# Side-chain replacements in a minibinder against a GatB domain protein

The starting design is a helical minibinder of 65 residues, modelled against a helical surface of a bacterial transamidase GatB domain protein.

Target sequence: MLVDDIKKRVAQAMKEGDSVARDVLRLALGEIQTAEARKSAALSDEEQAAALRKLIKSNEETLSLATGDNANALRHEIEVLKALLPAQLDVAQIVSLLAPQHEAIKAAKAEGQAVGVAMKHLKSTGQSASGNDVAAAVKQIRG

Starting design: SRRESRRALERYEAKLKSGEPITAFELEEIFRRAGGKDQDGYWLAWLEDPAAARAPLAILRRRAQ

Co-folded model of the target and the binder:
Amino acid sequence: MLVDDIKKRVAQAMKEGDSVARDVLRLALGEIQTAEARKSAALSDEEQAAALRKLIKSNEETLSLATGDNANALRHEIEVLKALLPAQLDVAQIVSLLAPQHEAIKAAKAEGQAVGVAMKHLKSTGQSASGNDVAAAVKQIRG
Amino acid sequence: SRRESRRALERYEAKLKSGEPITAFELEEIFRRAGGKDQDGYWLAWLEDPAAARAPLAILRRRAQ
Repeated sequence: MLVDDIKKRVAQAMKEGDSVARDVLRLALGEIQTAEARKSAALSDEEQAAALRKLIKSNEETLSLATGDNANALRHEIEVLKALLPAQLDVAQIVSLLAPQHEAIKAAKAEGQAVGVAMKHLKSTGQSASGNDVAAAVKQIRG
Repeated sequence: SRRESRRALERYEAKLKSGEPITAFELEEIFRRAGGKDQDGYWLAWLEDPAAARAPLAILRRRAQ
């Protein structure tokens, strides 16, 4: 589970003296534990990953306004959090996974409808992919 | 304040008695209110076993008196 990996990384960051990694990992752990308390249940691996992605997005927004040492710290925080996440599918992998839906994707009246078909299928398989890569895969399928 | 620290102490002692683990945010609050240095040893112990929060909570108890 991601929580176990986060705990290991907190301990590693403390031993290395990496205070930026230590603090963001402690924040991530606290956010997951708070969400579990609100839900009165353990988060699934997907829910834990979503919590990390929310922190990454928040840090990326803050980074767009930051300079100097603050920007460097935010980049390091983002890198640390991203390293905990499973790899996302690339365009070629998405095209392959969409094989059962290729005809529906080609037949859709508009690209937006085709992307909707693709997203629904990928959600049903539990796979992770960026919206840009899904759109690129749909364009490739539609030709 | 001592009143706020006493209230925090009561919450965390109740959690430990019920078997509910102290979270990372709660551990940070315990250290903040207790006002100690050299927190790394307690953090490492807590990462291995959440029940290790008893030690920093004892520090908070003494300060809340």

In the binder's second helix, A24 rests on target L29 and makes a backbone hydrogen bond to Q33, while F25 lies across target L27, G30 and E31. Binder T23, in the preceding loop, also meets Q33. From the third helix, D40, W43, L44, W46 and L47 together cover target K7, V10, A11, M14, R26 and L29.

All structures and binding effects here are computed predictions, with no experimental measurement behind them. Each mutant is built on and compared with the working design, the best one up to that point.

## F25R

Arginine replaces the binder phenylalanine that covers target L27, G30 and E31. Taken alone, this mutant is predicted to bind less tightly than the starting design. It has no reliable placement, perhaps because a flexible, charged chain covers the surface at G30 less well than a flat ring.

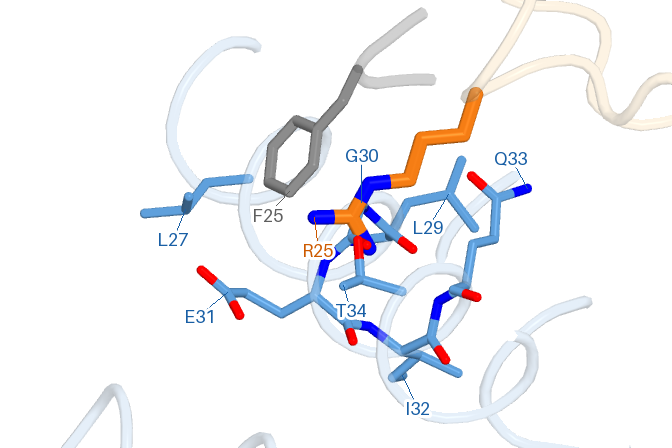
F25R laid onto the earlier pose, with the old side chain gray, the new one orange and target residues, including L27, G30 and E31, blue. Only one of the repeated predictions is pictured each time, with dashes for its possible hydrogen bonds; the text goes by what most predictions agree on, which may be fewer bonds.

## W43S

Binder W43, which leans on target M14 and R26, becomes serine. The mutant merits a look because it impairs predicted binding. Its position is uncertain, but serine presumably cannot fill the space the indole leaves.

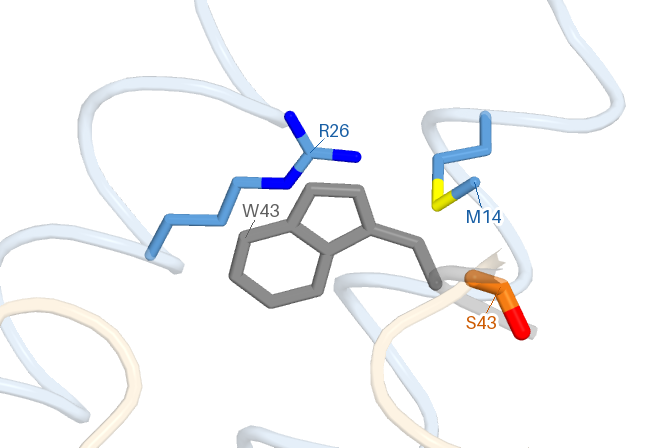
W43S superimposed on the earlier pose, beside target M14 and R26.

## A24W

Tryptophan replaces binder A24, which touches target L29 and hydrogen-bonds to Q33 through its backbone. The modelled interface is likely worse than the working design's. No dependable arrangement emerges, and the large ring may prevent the helices from approaching closely.

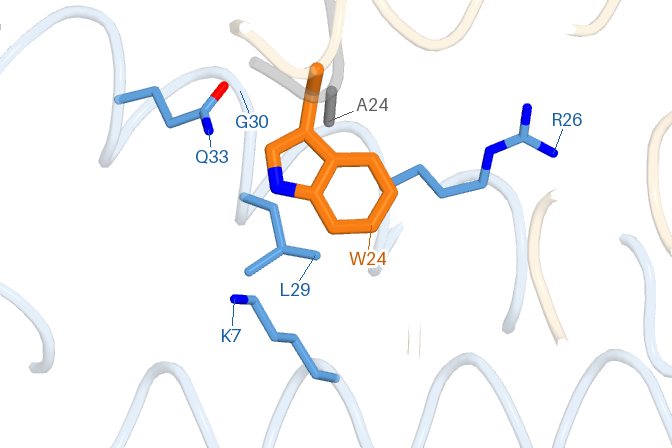
A24W among target K7, R26, L29, G30 and Q33.

## L9A

Binder L9, in the first helix and without lasting target contact, is shortened to alanine. On its own, this replacement is predicted to tighten binding, and it enters the working design. Alanine makes no steady contact either, so the contacts do not explain the gain.

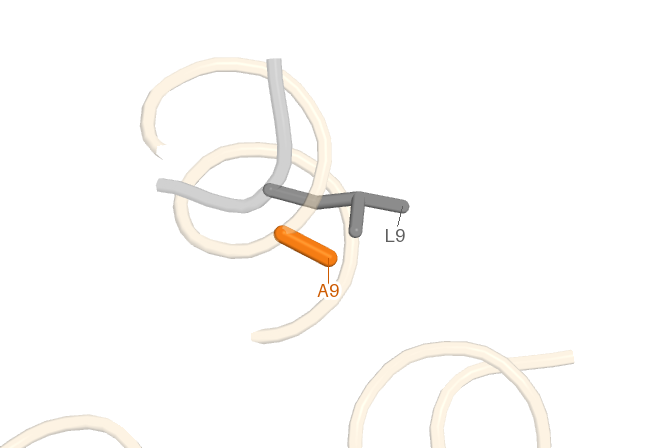
L9A, with no target residue near enough to draw.

## D40P

Proline replaces binder D40, a third-helix residue resting against target M14. The mutant is of interest because it severely impairs predicted binding. It cannot be placed with confidence. Proline may disturb the helix, or the aspartate itself may be needed.

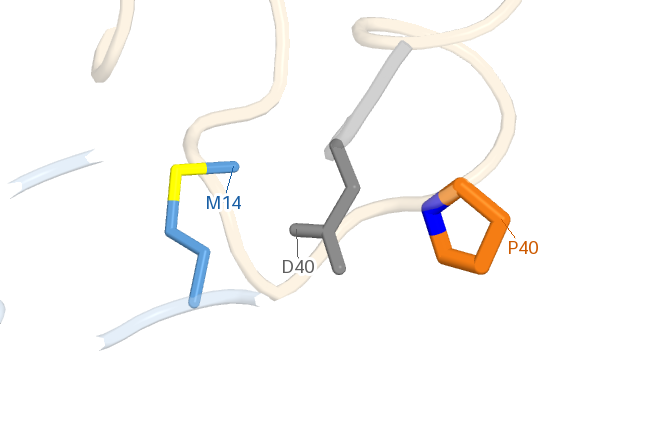
D40P overlaid on the earlier pose, next to target M14.

## L47V

Binder L47, nestled against target K7, V10 and A11, becomes valine. The computed interface is likely far worse than the working design's. The binding geometry is unresolved, but valine is also nonpolar, which suggests that leucine's reach and shape matter.

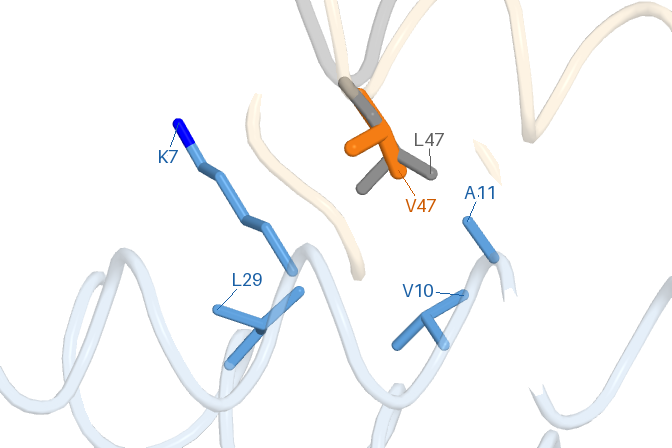
L47V with target K7, V10, A11 and L29.

## W43F

Phenylalanine replaces the binder tryptophan lying on target M14 and R26. By itself, this mutant is expected to bind less tightly than the working design.

The new ring touches target V10, M14 and R26. Binder E28 gains packing and a salt bridge with target R26, and binder D40 gains a salt bridge with target R22, while binder L47 loses target A11. The added contacts apparently do not make up for the broader indole.

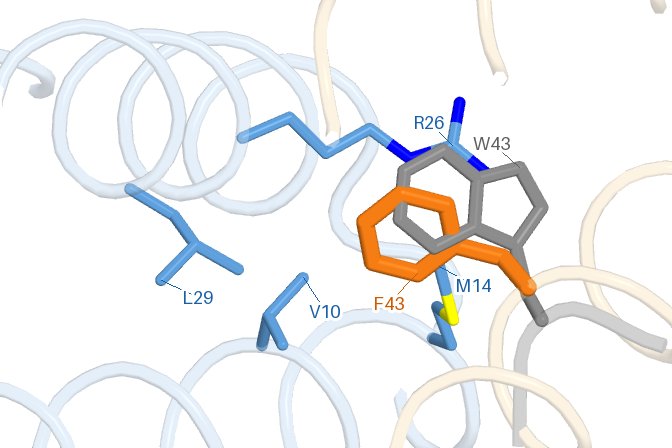
W43F with target V10, M14, R26 and L29.

## A24Y

Binder A24, set against target L29 and Q33, becomes tyrosine. The replacement deserves attention because it greatly weakens predicted binding. As with tryptophan, no credible pose results, consistent with a site too cramped for an aromatic ring.

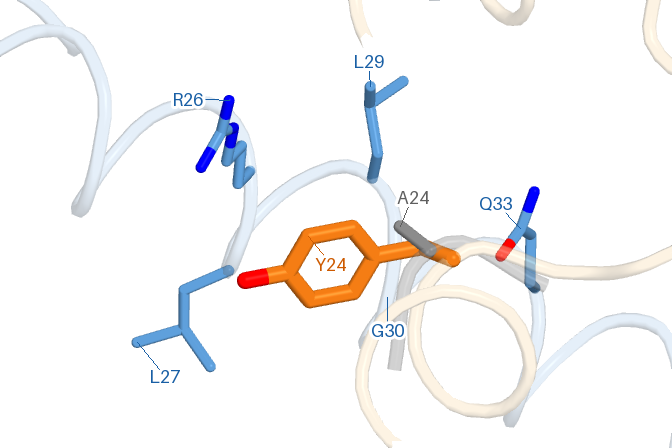
A24Y near target R26, L29, G30 and Q33.

## W46Y

Tyrosine replaces binder W46, which in the working design contacts target L29 and Q33. The predicted interface is likely far better, and W46Y is carried forward with L9A. The tyrosine gives up that packing and hydrogen-bonds to Q33. A smaller ring with a hydroxyl plausibly suits this glutamine better than the indole does.

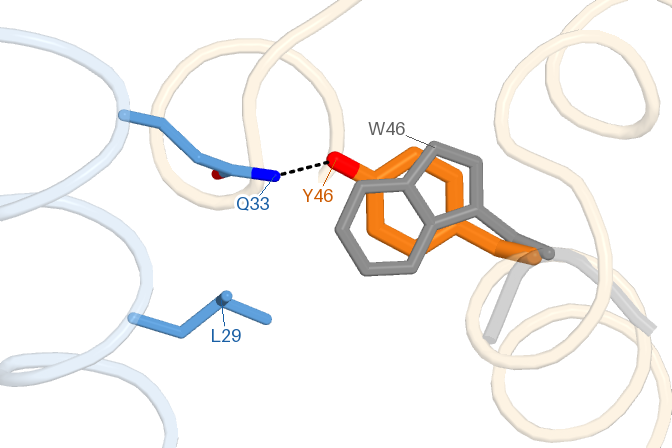
W46Y beside target L29 and Q33.

## D40M

Binder D40, in contact with target M14, becomes methionine. Taken alone, the mutant is predicted to bind much less tightly than the working design, and its placement is unreliable. Since methionine suits helices yet fares badly as proline does, aspartate's charge or short polar shape may be what counts.

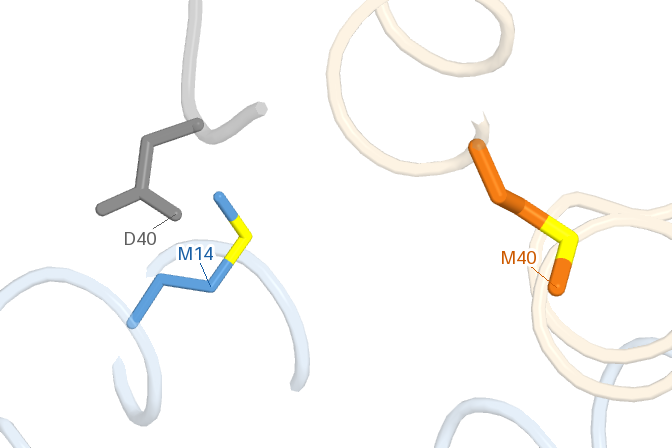
D40M laid onto the earlier pose, with target M14.

## G36I

Isoleucine replaces binder G36, a loop residue with no persistent target contact. The mutant is worth examining because it improves predicted binding, and it becomes the working design. Isoleucine gains no steady contact that would explain this, though it might restrict the loop's flexibility.

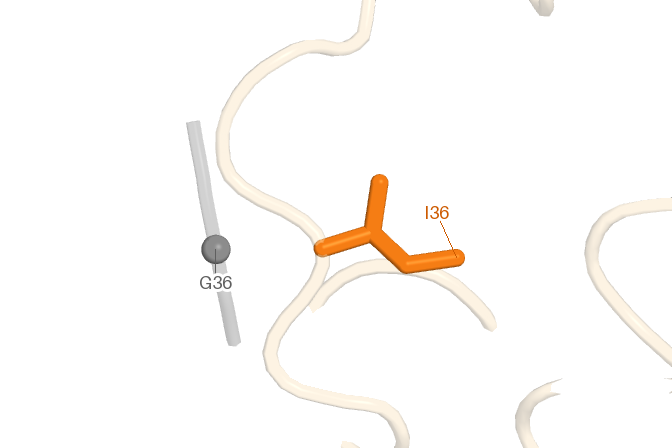
G36I, with no target residue within drawing distance.

## L47R

Binder L47, which meets target K7, V10 and A11, becomes arginine. The modelled interface is likely much poorer than the working design's. No trustworthy pose is found. A positive charge probably fits badly on a largely nonpolar patch beside a lysine, and arginine, like valine, lacks leucine's shape.

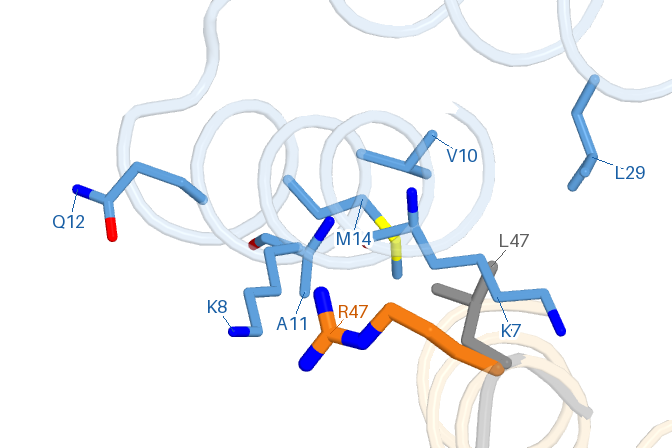
L47R superimposed on the earlier pose, near target K7, V10, A11 and M14.

## W43Y

Tyrosine replaces binder W43 over target M14 and R26. In isolation, this replacement is expected to loosen binding greatly. The complex is poorly defined, and the hydroxyl may be awkward to bury. Together with serine and phenylalanine, the result suggests a site fitted to tryptophan's size and shape.

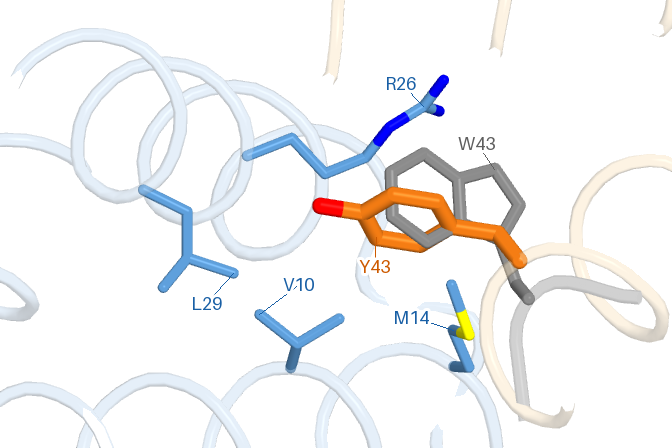
W43Y among target V10, M14, R26 and L29.

## F25D

Binder F25, spanning target L27, G30 and E31, becomes aspartate. The mutant is notable because it sharply reduces predicted binding. It settles into no clear position. Aspartate removes the ring's packing surface and may also repel target E31.

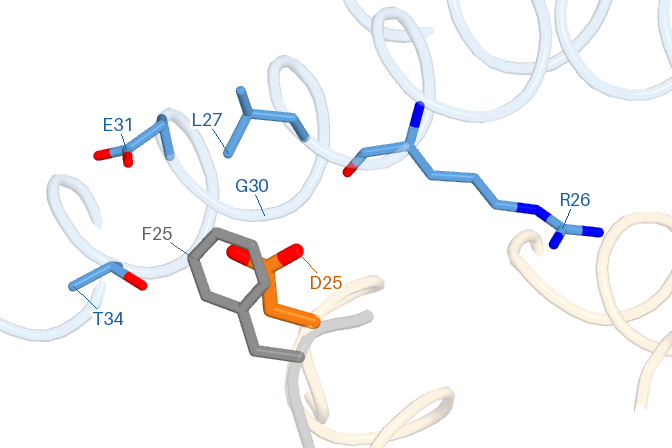
F25D overlaid on the earlier pose, facing target L27, G30 and E31.

## T23Y

Tyrosine replaces binder T23, the loop residue touching target Q33. The computed interface is likely far worse than the working design's. The new contacts are uncertain, but a bulky ring could crowd Q33, or the second helix could lose a threonine cap at its start.

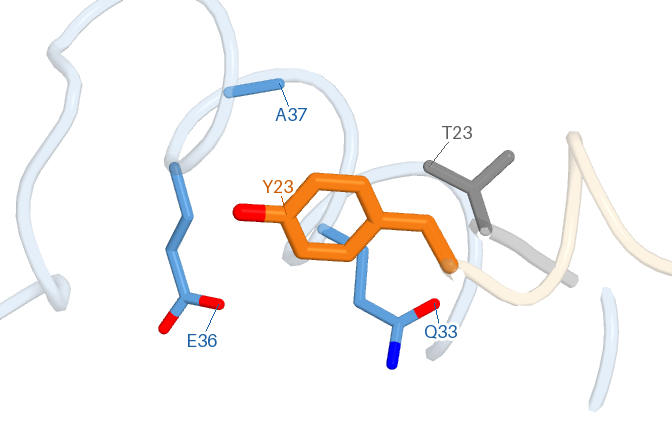
T23Y with target Q33, E36 and A37.

## F25R on L9A/G36I/W46Y

Arginine again replaces binder F25 over target L27, G30 and E31, now in the updated working design. Here the mutant is predicted to bind much less tightly. The arginine forms a salt bridge with target E31 and a hydrogen bond to target T34, but these polar contacts seem a poor exchange for aromatic packing.

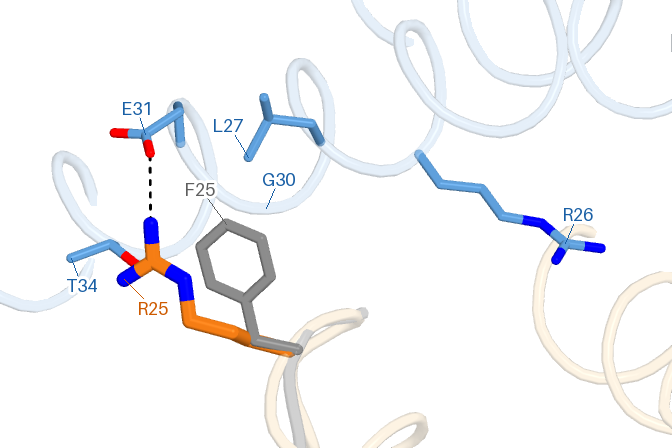
F25R with target R26, L27, G30, E31 and T34.

## E28L

Binder E28, in the second helix and only grazing target R26, becomes leucine. The replacement is instructive because it strongly impairs predicted binding. No reliable pose remains. So slight a contact does not explain the loss, although attraction between the glutamate and R26 may contribute.

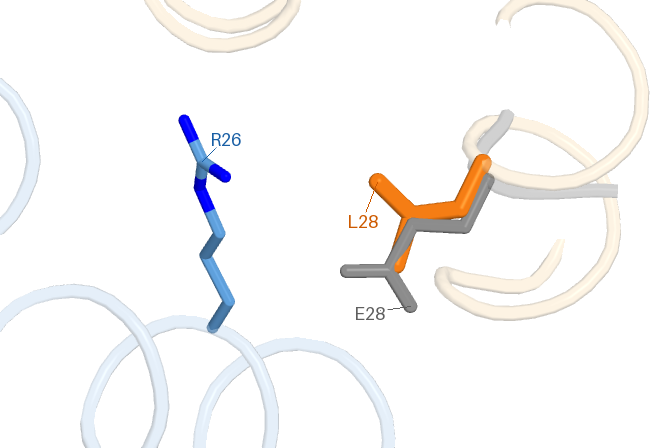
E28L laid onto the earlier pose, beside target R26.

## L9A/G36I/W46Y

The highest-ranked design carries L9A/G36I/W46Y. It is predicted to bind far better than the start, and its interface is modelled with confidence.

Final design: SRRESRRAAERYEAKLKSGEPITAFELEEIFRRAGIKDQDGYWLAYLEDPAAARAPLAILRRRAQ

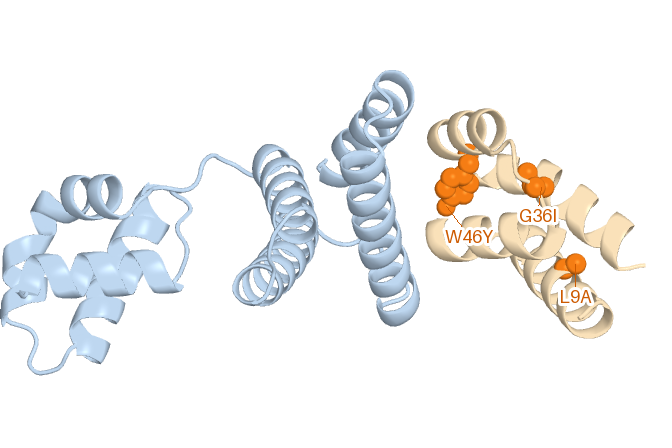
The whole final complex, with the target pale blue, the binder pale orange and the L9A/G36I/W46Y side chains as orange spheres.

Against this target, the predictions favor closely fitted nonpolar side chains: binder F25 across target L27, G30 and E31, binder W43 on target M14 and R26, and binder L47 against target K7, V10 and A11. Binder L44 also covers target A11 and M14, though no mutant tests it. Around target Q33, they favor a compact T23, a small A24 and a hydrogen-bonding Y46 on the binder. They also favor keeping binder E28 and D40 acidic and, away from the interface, placing alanine at 9 and isoleucine at 36.

The replacements they disfavor in the binder are aromatic bulk at 23 or 24, charge at 25 or 47, smaller side chains at 43 or 47, and nonpolar residues at 28 or 40. In these models, new salt bridges do not compensate for the loss of a well-fitted ring.